Antibody Fv variants against the sulfur carrier protein ThiS

The starting design is an antibody Fv that meets the sulfur carrier protein ThiS from Shewanella with both its heavy chain (HC) and its light chain (LC). All structures and outcomes here are computed predictions, untested by experiment.

Target: MSEISLSLNGQLIQVPANASLLSMLEDQQITLDSVALVRAGEVVPKSLWALTLCEAGDVIELFGVVAGG

Starting design: VH: QVQLVQSGAEVKKPGASVKVSCKASGYTFTDAFMHWVRQAPGQGLEWMGRIFPGEGLTKYAPRLQDRVTMTRDTSTSTVYMELSSLRSEDTAVYYCARLGDSEGGLAYWGQGTTVTVSS VL: DVVMTQSPLSLPVTLGQPASISCKSSQSVVNILGNPLLNWFQQRPGQSPRRLIYEASNRASGVPDRFSGSGSGTDFTLKISRVEAEDVGVYYCMQGGQDPFTFGQGTRLEIK

The two are predicted to dock like this:
């Protein structure tokens, strides 16, 4: 399985070429309810994480979120 | 409510294979890694690997990678762990476990499946 | 592989007294957000492991407040403020910061 490189919070990581944003976050052991995800300056809602594939060279930023419902 | 229900106990001879199932409910099966952990009698815990059912992506512990295969059936929300070329030291309780969404860690565990390898 | 070293391995405790278990990792176990991926589990005789603590110090839902976790870097501690009879079992630390996930050897807690 080939791997691709992307930036997560400024750090280069390797992920499988067909990984979704969701599987990448799970692999990094991010508590999913605790973060918002921005990809190339655009918010990606949690409902789309499983449907959005990682791409080589992606710049992804995670931000903490306040629980509040 | 997340539930992980595993298949029943197995008795195997050395050299055989065993396939243990873990049926998941209470969450979107394709959206979380399922992990496998085993425990030999009177021993500690050993992580075996994980599978992401949505994409079928697997990572295996290096010590087991030549003998372990993890698969899934999304139509039945079931993960399988197959261990081949069994030896007596593979006698253990095998657990499936899932990370928590809001709390982290291996929050949900199956009841365990006892596999006995004896000649 | 990250080696997780627990001490003590056997912990006899008088009912009502405190207990403390140490876990040391051979290297850092943080995720990309800097959270320590250090977990504590309790295993009562004949049962599946039960998560007590995640991310070094967060008590899991349904776990009594007499259990607490602390530590950072490579040194972590599980404390039970007042041991009860139901606390008998084996306690494991686990790191999830690197593959393969690895566990400490276990600490058997018994009432003396």
């Amino acid at each position: 399985m080939s791997e691709i490189s992307l930036s997560l919070n400024g750090q280069l990581i390797q992920v499988p070429a067909n990984a979704s944003l969701l599987s990448m976050l799970e692999d990094q052991q991010i508590t999913l309810d605790s973060v918002a995800l921005v990809r190339a300056g655009e918010v990606v809602p949690k409902s789309l994480w499983a449907l959005t594939l990682c791409e080589a060279g992606d710049v992804i930023e995670l931000f903490g979120v306040v629980a509040g419902g | 409510q997340v539930q992980l229900v595993q298949s029943g106990a197995e008795v195997k001879k050395p050299g055989a294979s065993v396939k243990v199932s873990c049926k998941a409910s209470g969450y979107t099966f394709t959206d979380a890694f399922m992990h496998w952990v085993r425990q030999a009698p009177g021993q500690g815990l050993e992580w075996m690997g994980r599978i992401f059912p949505g994409e079928g992506l697997t990572k295996y512990a290096p010590r087991l990678q030549d003998r372990v295969t993890m698969t899934r059936d999304t139509s039945t929300s079931t993960v399988y762990m197959e261990l081949s070329s069994l030896r007596s030291e593979d006698t253990a309780v095998y657990y499936c476990a899932r990370l928590g969404d809001s709390e982290g860690g291996l929050a949900y565990w199956g009841q365990g499946t006892t596999v006995t390898v004896s000649s | 592989d990250v080696v997780m070293t627990q001490s003590p391995l056997s912990l006899p405790v008088t009912l009502g007294q405190p207990a403390s278990i140490s876990c040391k990792s051979s290297q850092s176990v943080v995720n990309i957000l800097g959270n320590p991926l250090l977990n504590w589990f309790q295993q009562r005789p004949g049962q599946s492991p039960r998560r007590l603590i995640y991310e070094a110090s967060n008590r899991a839902s349904g776990v009594p407040d007499r259990f607490s976790g602390s530590g950072s870097g490579t040194d972590f501690t599980l404390k039970i403020s007042r041991v009860e009879a139901e606390d008998v079992g084996v306690y494991y630390c686990m790191q999830g910061g690197q593959d393969p996930f690895t566990f400490g050897q276990g600490t058997r807690l018994e009432i003396k």

Numbering runs sequentially along each chain. HC Phe33 and Phe52 lie against the target's helix around Ser23, Glu26 and Asp27, and HC Arg50 forms a salt bridge with Asp27. HC Glu55 and Leu57 meet the preceding stretch, from Pro16 to Ser20. LC Ile32 and Leu33 cover a largely nonpolar patch of target Leu8, Gln11, Ile30 and Leu62, while other LC residues surround target Gln29. Each variant is built on and compared with the current lead, initially this design.

The first variant combines HC F52G and L57Y with LC N31F and L33I, and is predicted to weaken binding greatly. It yields no reliable pose. Glycine removes the ring that lay against the target helix, and LC Phe31 lacks the amide of the asparagine that bonded to the target's Gln29 backbone, but no single edit can be blamed.

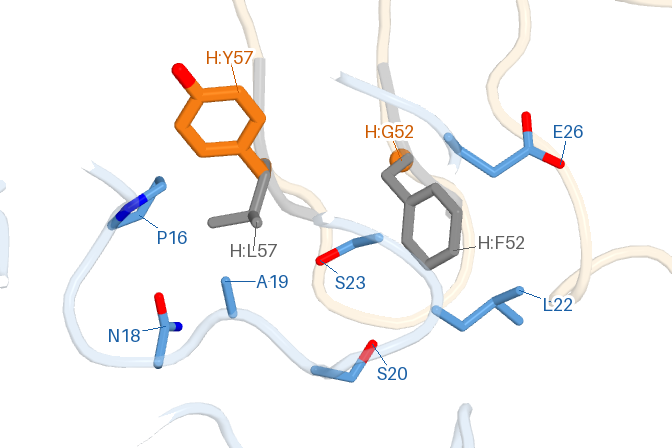
HC L57Y and F52G laid onto the earlier pose near target Pro16, Leu22, Ser23 and Glu26, with old side chains gray, new ones orange and target residues blue. Only one of the repeated predictions is pictured each time, with dashes for its possible hydrogen bonds; a bond that most other predictions lack is treated as absent in the text.

HC E55H and L57F with LC F101S leave predicted binding about the same. HC His55 hydrogen-bonds to the backbone of target Asn18 and Ser20, partly reproducing the glutamate's role, and HC Phe57 stays against target Pro16. LC Ser101 gives up the contact with target Gln29. The edits may be individually mild or may offset one another, and none is kept.

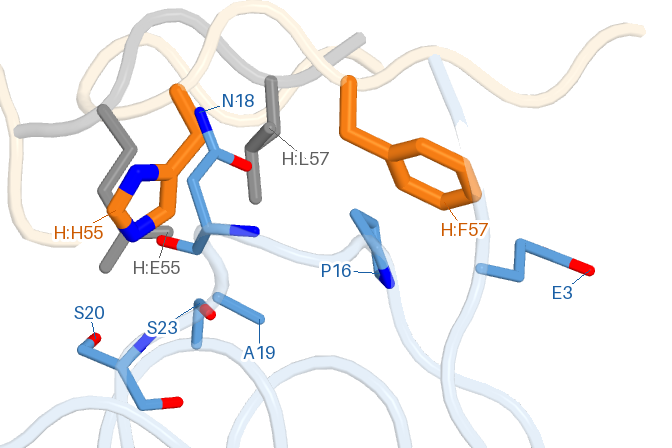
HC E55H and L57F beside target Pro16, Asn18, Ala19 and Ser20.

HC E55L alone is predicted to impair binding. Leucine still touches target Ala19 but cannot make the glutamate's hydrogen bonds to Ser20 and Ser23. Nonpolar contact appears to be a poor substitute along this loop.

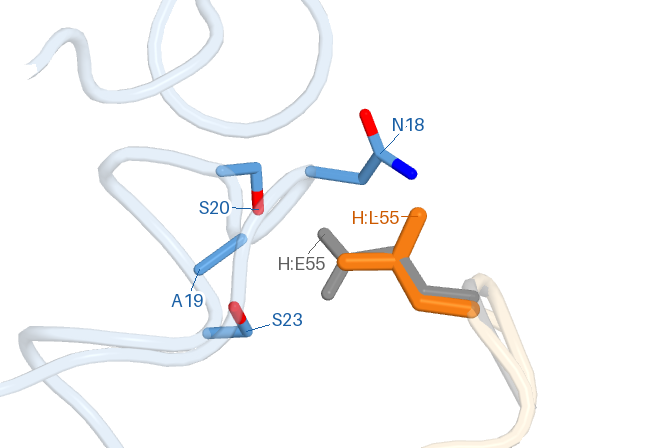
HC E55L beside target Ala19, Ser20 and Ser23.

With HC R50M, binding is predicted to weaken sharply, and the Fv cannot be placed with confidence. Methionine is long and flexible like arginine but uncharged, so losing the positive partner of target Asp27 is a plausible cause.

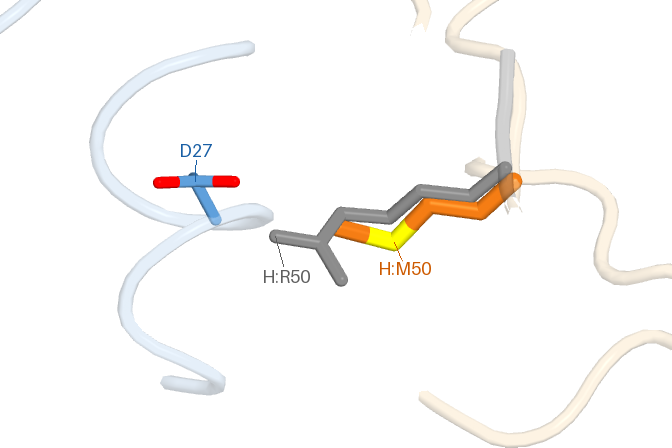
HC R50M laid onto the earlier pose beside target Asp27.

HC E55W is predicted to impair binding severely. No dependable pose emerges, and the bulky indole may not fit where glutamate bonded to the target's serines.

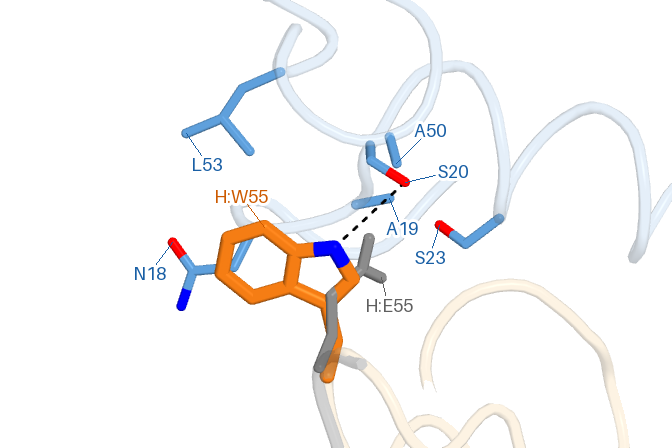
HC E55W with target Asn18, Ala19, Ser20 and Ser23.

HC E55N is predicted to strengthen binding and becomes the current lead. The shorter, neutral side chain trades the bonds to target Ser20 and Ser23 for bonds to the backbone of Ser2 and Ala17. The pose shifts: HC Phe33 and Phe52 reach target Pro16, the HC Asp31 backbone bonds to target Ser23, and HC Asp31 and Phe52 leave target Leu22. An amide both donates and accepts hydrogen bonds, which probably suits exposed backbone, though the new seating may contribute too.

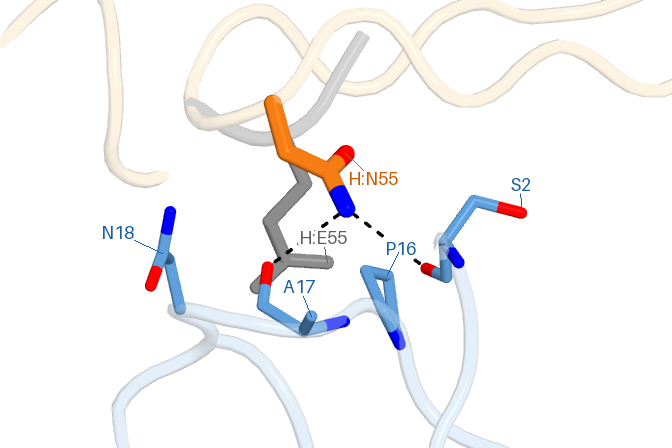
HC E55N near target Ser2, Pro16 and Ala17, with the old binder laid onto the new pose.

Together, HC A32R, LC I32V and LC Y54R are predicted to improve binding, and all are carried forward. Where alanine only grazed target Glu26, HC Arg32 forms a salt bridge with it and also lies against Leu22. It takes over that pairing from HC Arg98, and HC Asp101 no longer sits close to the like charge of Glu26. LC Arg54, in the framework, gains a hydrogen bond to target Thr31, while LC Val32 keeps target Leu8 but loses Gln11. Better charge matching is a reasonable explanation, although no edit is tested alone.

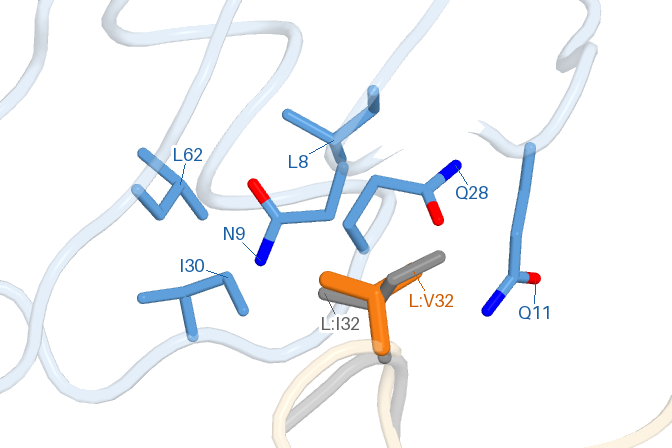
LC I32V beside target Leu8, Gln11 and Ile30.

A variant carrying HC R32G, HC F33L and LC E55A is predicted to weaken binding substantially. Glycine abandons the salt bridge to target Glu26, leucine only brushes Asp27 where phenylalanine covered it and Pro16, and alanine drops the hydrogen bonds to Thr31. Any of these losses could matter.

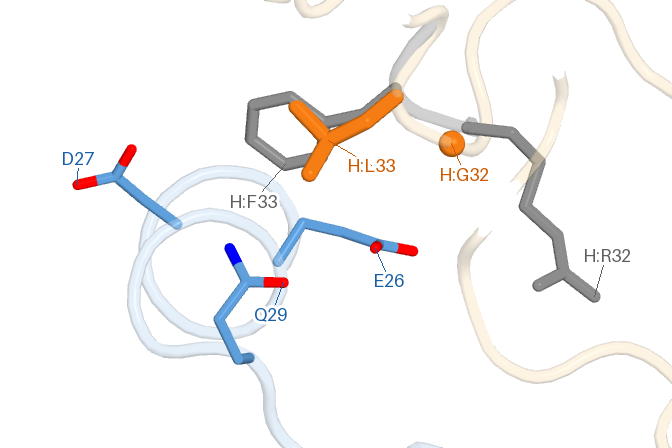
HC F33L and R32G near target Glu26, Asp27 and Gln29, with the old binder laid onto the new pose.

HC F52H with LC V32Q, L33W and E55T is predicted to impair binding greatly. Without a trustworthy pose, only the old contacts offer clues. The edits put more polar groups where the binder met target Pro16 and Leu8, add bulk by Ile30 and Leu62, and shorten a hydrogen-bonding partner of Thr31.

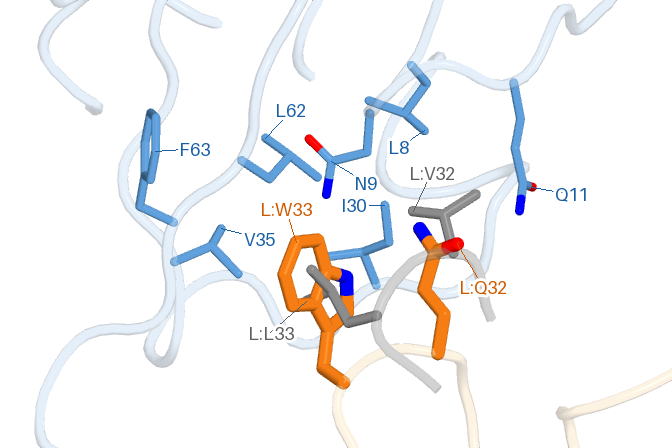
LC L33W and V32Q with target Leu8, Ile30 and Leu62.

For LC V32Y alone, the prediction is much weaker binding. Tyrosine reaches beyond target Leu8 to Gln11, Ile13 and Gln28, and its backbone bonds to Asn9. Its neighbours, however, lose their holds: LC Asn31 on the target's Gln29 backbone and LC Leu33 on target Ile30. The large ring seems to gain its contacts by unseating the rest of the loop.

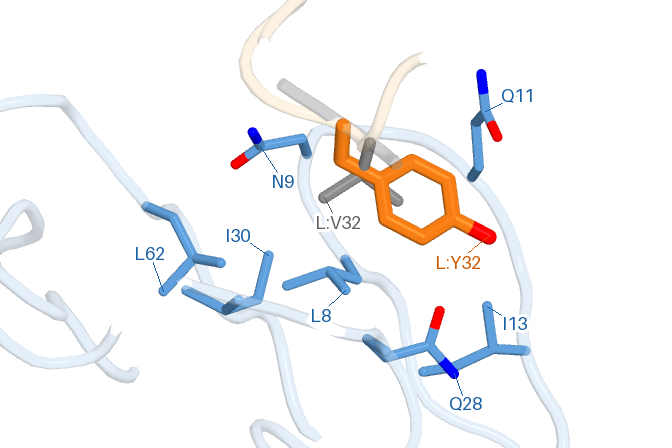
LC V32Y among target Leu8, Asn9, Gln11, Ile13 and Gln28.

HC F33Y with LC V32I and F101Y is predicted to weaken binding markedly. The tyrosines add hydrogen bonds to target Asp27 and Gln29 respectively, and isoleucine regains target Gln11. Yet HC Tyr33 loses the phenylalanine's contact with target Pro16 and its backbone bond to Glu26. Those losses may outweigh the gains, but the contacts do not clearly explain so large a drop.

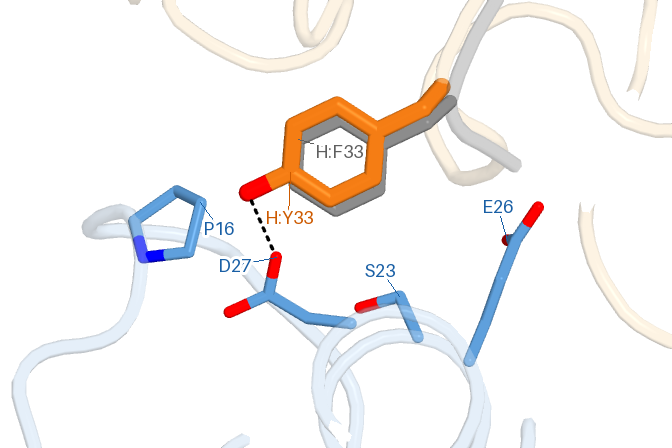
HC F33Y beside target Pro16, Glu26 and Asp27.

HC F33E on its own is predicted to impair binding heavily. It replaces a ring resting on target Pro16 and Asp27 with a negative charge close to Glu26 and Asp27. The pose shifts, and HC Arg32 loses its salt bridge. Repulsion probably compounds the loss of the aromatic surface.

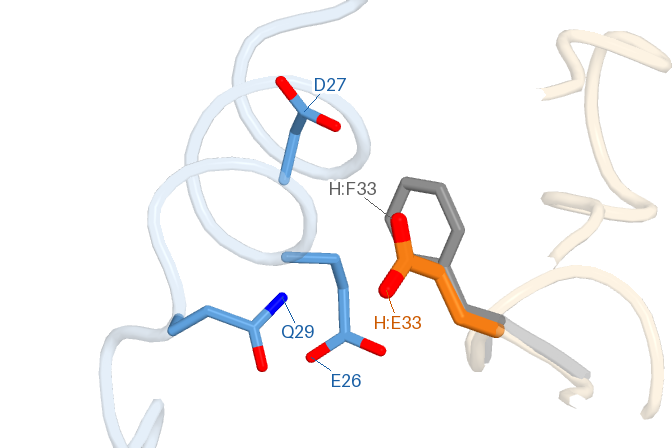
HC F33E near target Glu26 and Asp27, with the old binder laid onto the new pose.

HC D31V and D101L with LC V32I and G96S are predicted to strengthen binding, and this variant becomes the current lead. HC Val31 keeps the backbone bond to target Ser23 and adds nonpolar contact with Leu22 and Ala50. HC Leu101 lies against target Gln29 and Ile30, whereas aspartate met Thr31 and Leu32. LC Ser96 hydrogen-bonds to target Gln29, which glycine scarcely reached, and LC Ile32 recovers target Gln11. Shedding negative charge near an acidic helix may also help, but the credit belongs to the set.

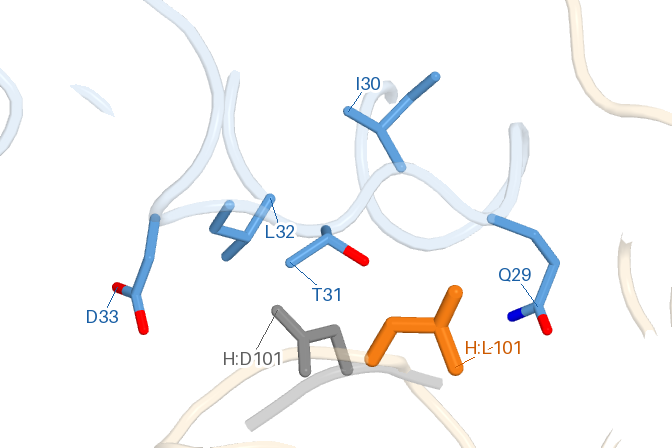
HC D101L beside target Gln29, Ile30, Thr31 and Leu32.

With HC N55F, R98K and G100T, binding is predicted to weaken greatly. Phenylalanine touches target Met1, Pro16, Ala19 and Ser23 but forfeits the asparagine's bonds to the target backbone. HC Thr100 bonds to target Glu26, HC Lys98 makes no lasting contact, and HC Phe33 comes off target Pro16. The result fits a preference for hydrogen bonding at HC position 55 without isolating it.

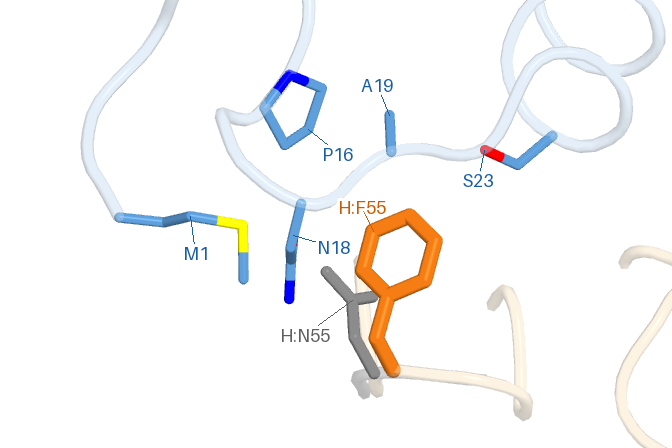
HC N55F near target Met1, Pro16, Ala19 and Ser23, with the old binder laid onto the new pose.

HC V31Y, F33Y and L57K with LC N31V are predicted to impair binding severely. The pose is too uncertain to interpret. The edits enlarge side chains facing the target helix, place a charge where leucine met target Pro16, and remove the asparagine that bonded to the target's Gln29 backbone.

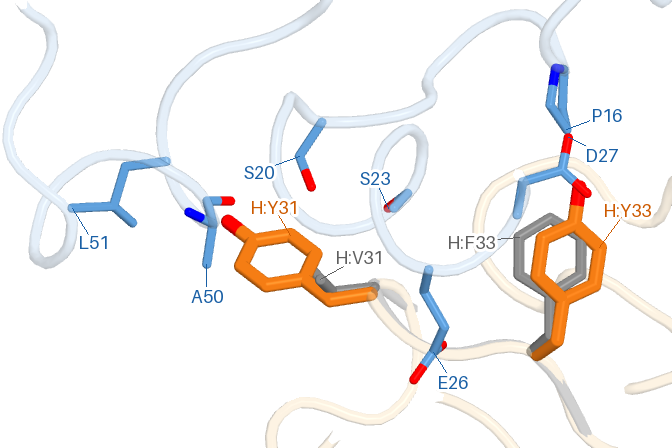
HC F33Y and V31Y laid onto the earlier pose near target Pro16, Ser23, Asp27 and Ala50.

The single edit HC F52T is predicted to weaken binding sharply. Phenylalanine spans target Pro16, Asn18, Ala19 and Ser23, whereas threonine holds no consistent contact. Nearby HC Val31, Phe33 and Asn55 also lose interactions, suggesting that the ring helps seat this whole side of the interface.

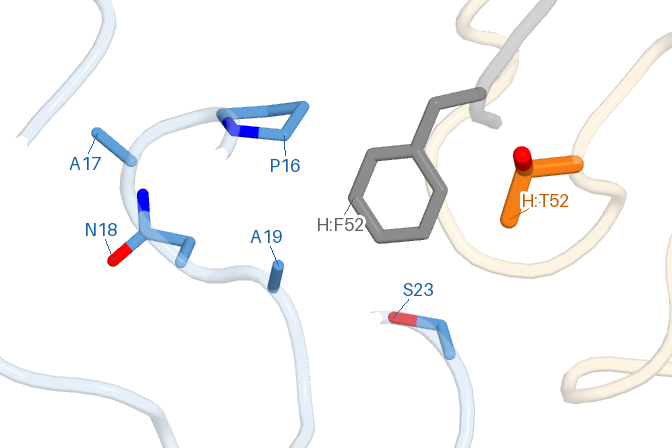
HC F52T beside target Pro16, Asn18, Ala19 and Ser23.

Combining HC F33Y, F52Y, G100L and L101Y is predicted to impair binding substantially. HC Tyr52 retains only target Pro16, and HC Tyr33 loses the backbone bond to target Glu26. HC Leu100 meets target Asp27 and Gln29, HC Tyr101 moves to target Glu26 and Leu32, and the HC Arg50 salt bridge disappears. The added bulk may collectively crowd the helix.

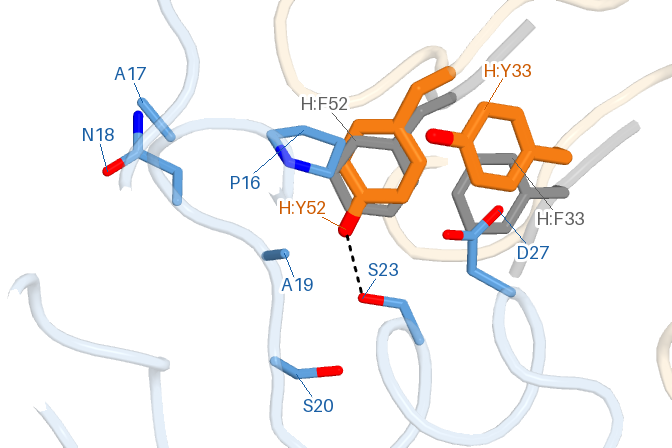
HC F52Y and F33Y near target Pro16, Ala19, Ser23 and Asp27.

HC L101Y alone leaves predicted binding essentially unchanged and is not kept. Tyrosine stays on target Gln29 and exchanges Ile30 for Thr31, so this edit by itself does not account for the preceding result. The HC Arg50 salt bridge is lost here as well, which suggests that the cost of R50M may involve more than that pairing.

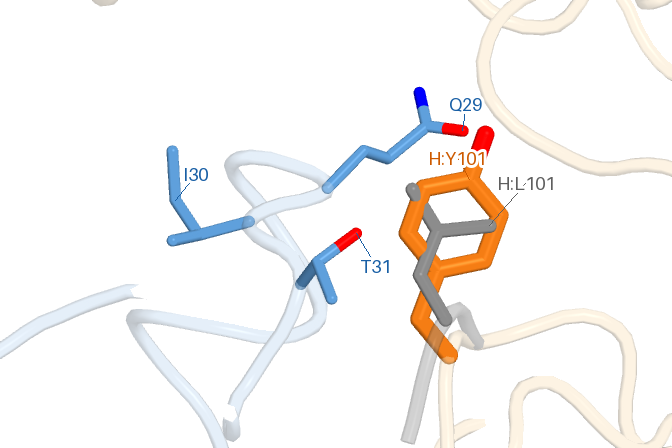
HC L101Y beside target Gln29, Ile30 and Thr31.

The best design overall is the lead formed by HC D31V and D101L with LC V32I and G96S. It also inherits HC A32R, HC E55N and LC Y54R, while LC position 32 is back to its starting isoleucine. It is predicted to bind far more strongly than the start, with a confidently modelled interface.

Final design: VH: QVQLVQSGAEVKKPGASVKVSCKASGYTFTVRFMHWVRQAPGQGLEWMGRIFPGNGLTKYAPRLQDRVTMTRDTSTSTVYMELSSLRSEDTAVYYCARLGLSEGGLAYWGQGTTVTVSS VL: DVVMTQSPLSLPVTLGQPASISCKSSQSVVNILGNPLLNWFQQRPGQSPRRLIREASNRASGVPDRFSGSGSGTDFTLKISRVEAEDVGVYYCMQSGQDPFTFGQGTRLEIK

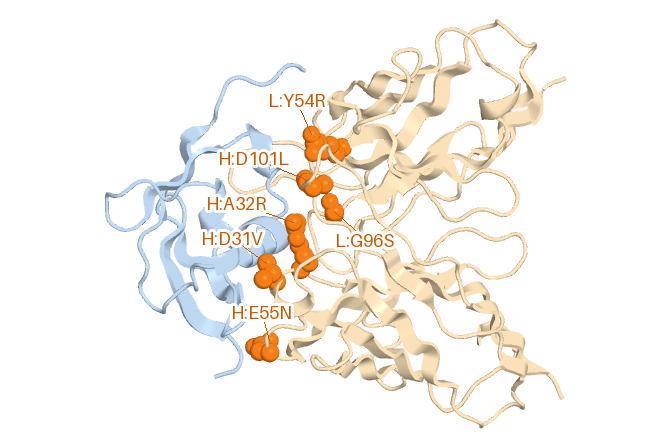
The whole final complex, with the target pale blue, the binder pale orange and side chains that differ from the start as orange spheres.

The predictions favor a binder that meets the target's acidic Glu26 and Asp27 with arginines at HC 32 and 50, and covers Pro16 and the adjoining helix with phenylalanines at HC 33 and 52. At HC 55 they favor a compact polar side chain that can bond to the target backbone, with asparagine the best of those tried. Around target Leu8, Ile30 and Leu62, they favor medium aliphatic residues at LC 32 and 33. LC Asn31 and Ser96 supply hydrogen bonds to target Gln29, LC Glu55 does so to target Thr31, and HC Val31 adds nonpolar contact, though support for these comes only from combined edits. HC 101 accepts leucine or tyrosine.

The predictions argue against an acid at HC 33, a small residue at HC 52, methionine at HC 50, large nonpolar residues at HC 55 and tyrosine at LC 32. Tyrosine at HC 33 appears only in variants that fare poorly, always alongside other edits. On this surface, extra contacts seem to help only when the neighbouring residues stay well seated.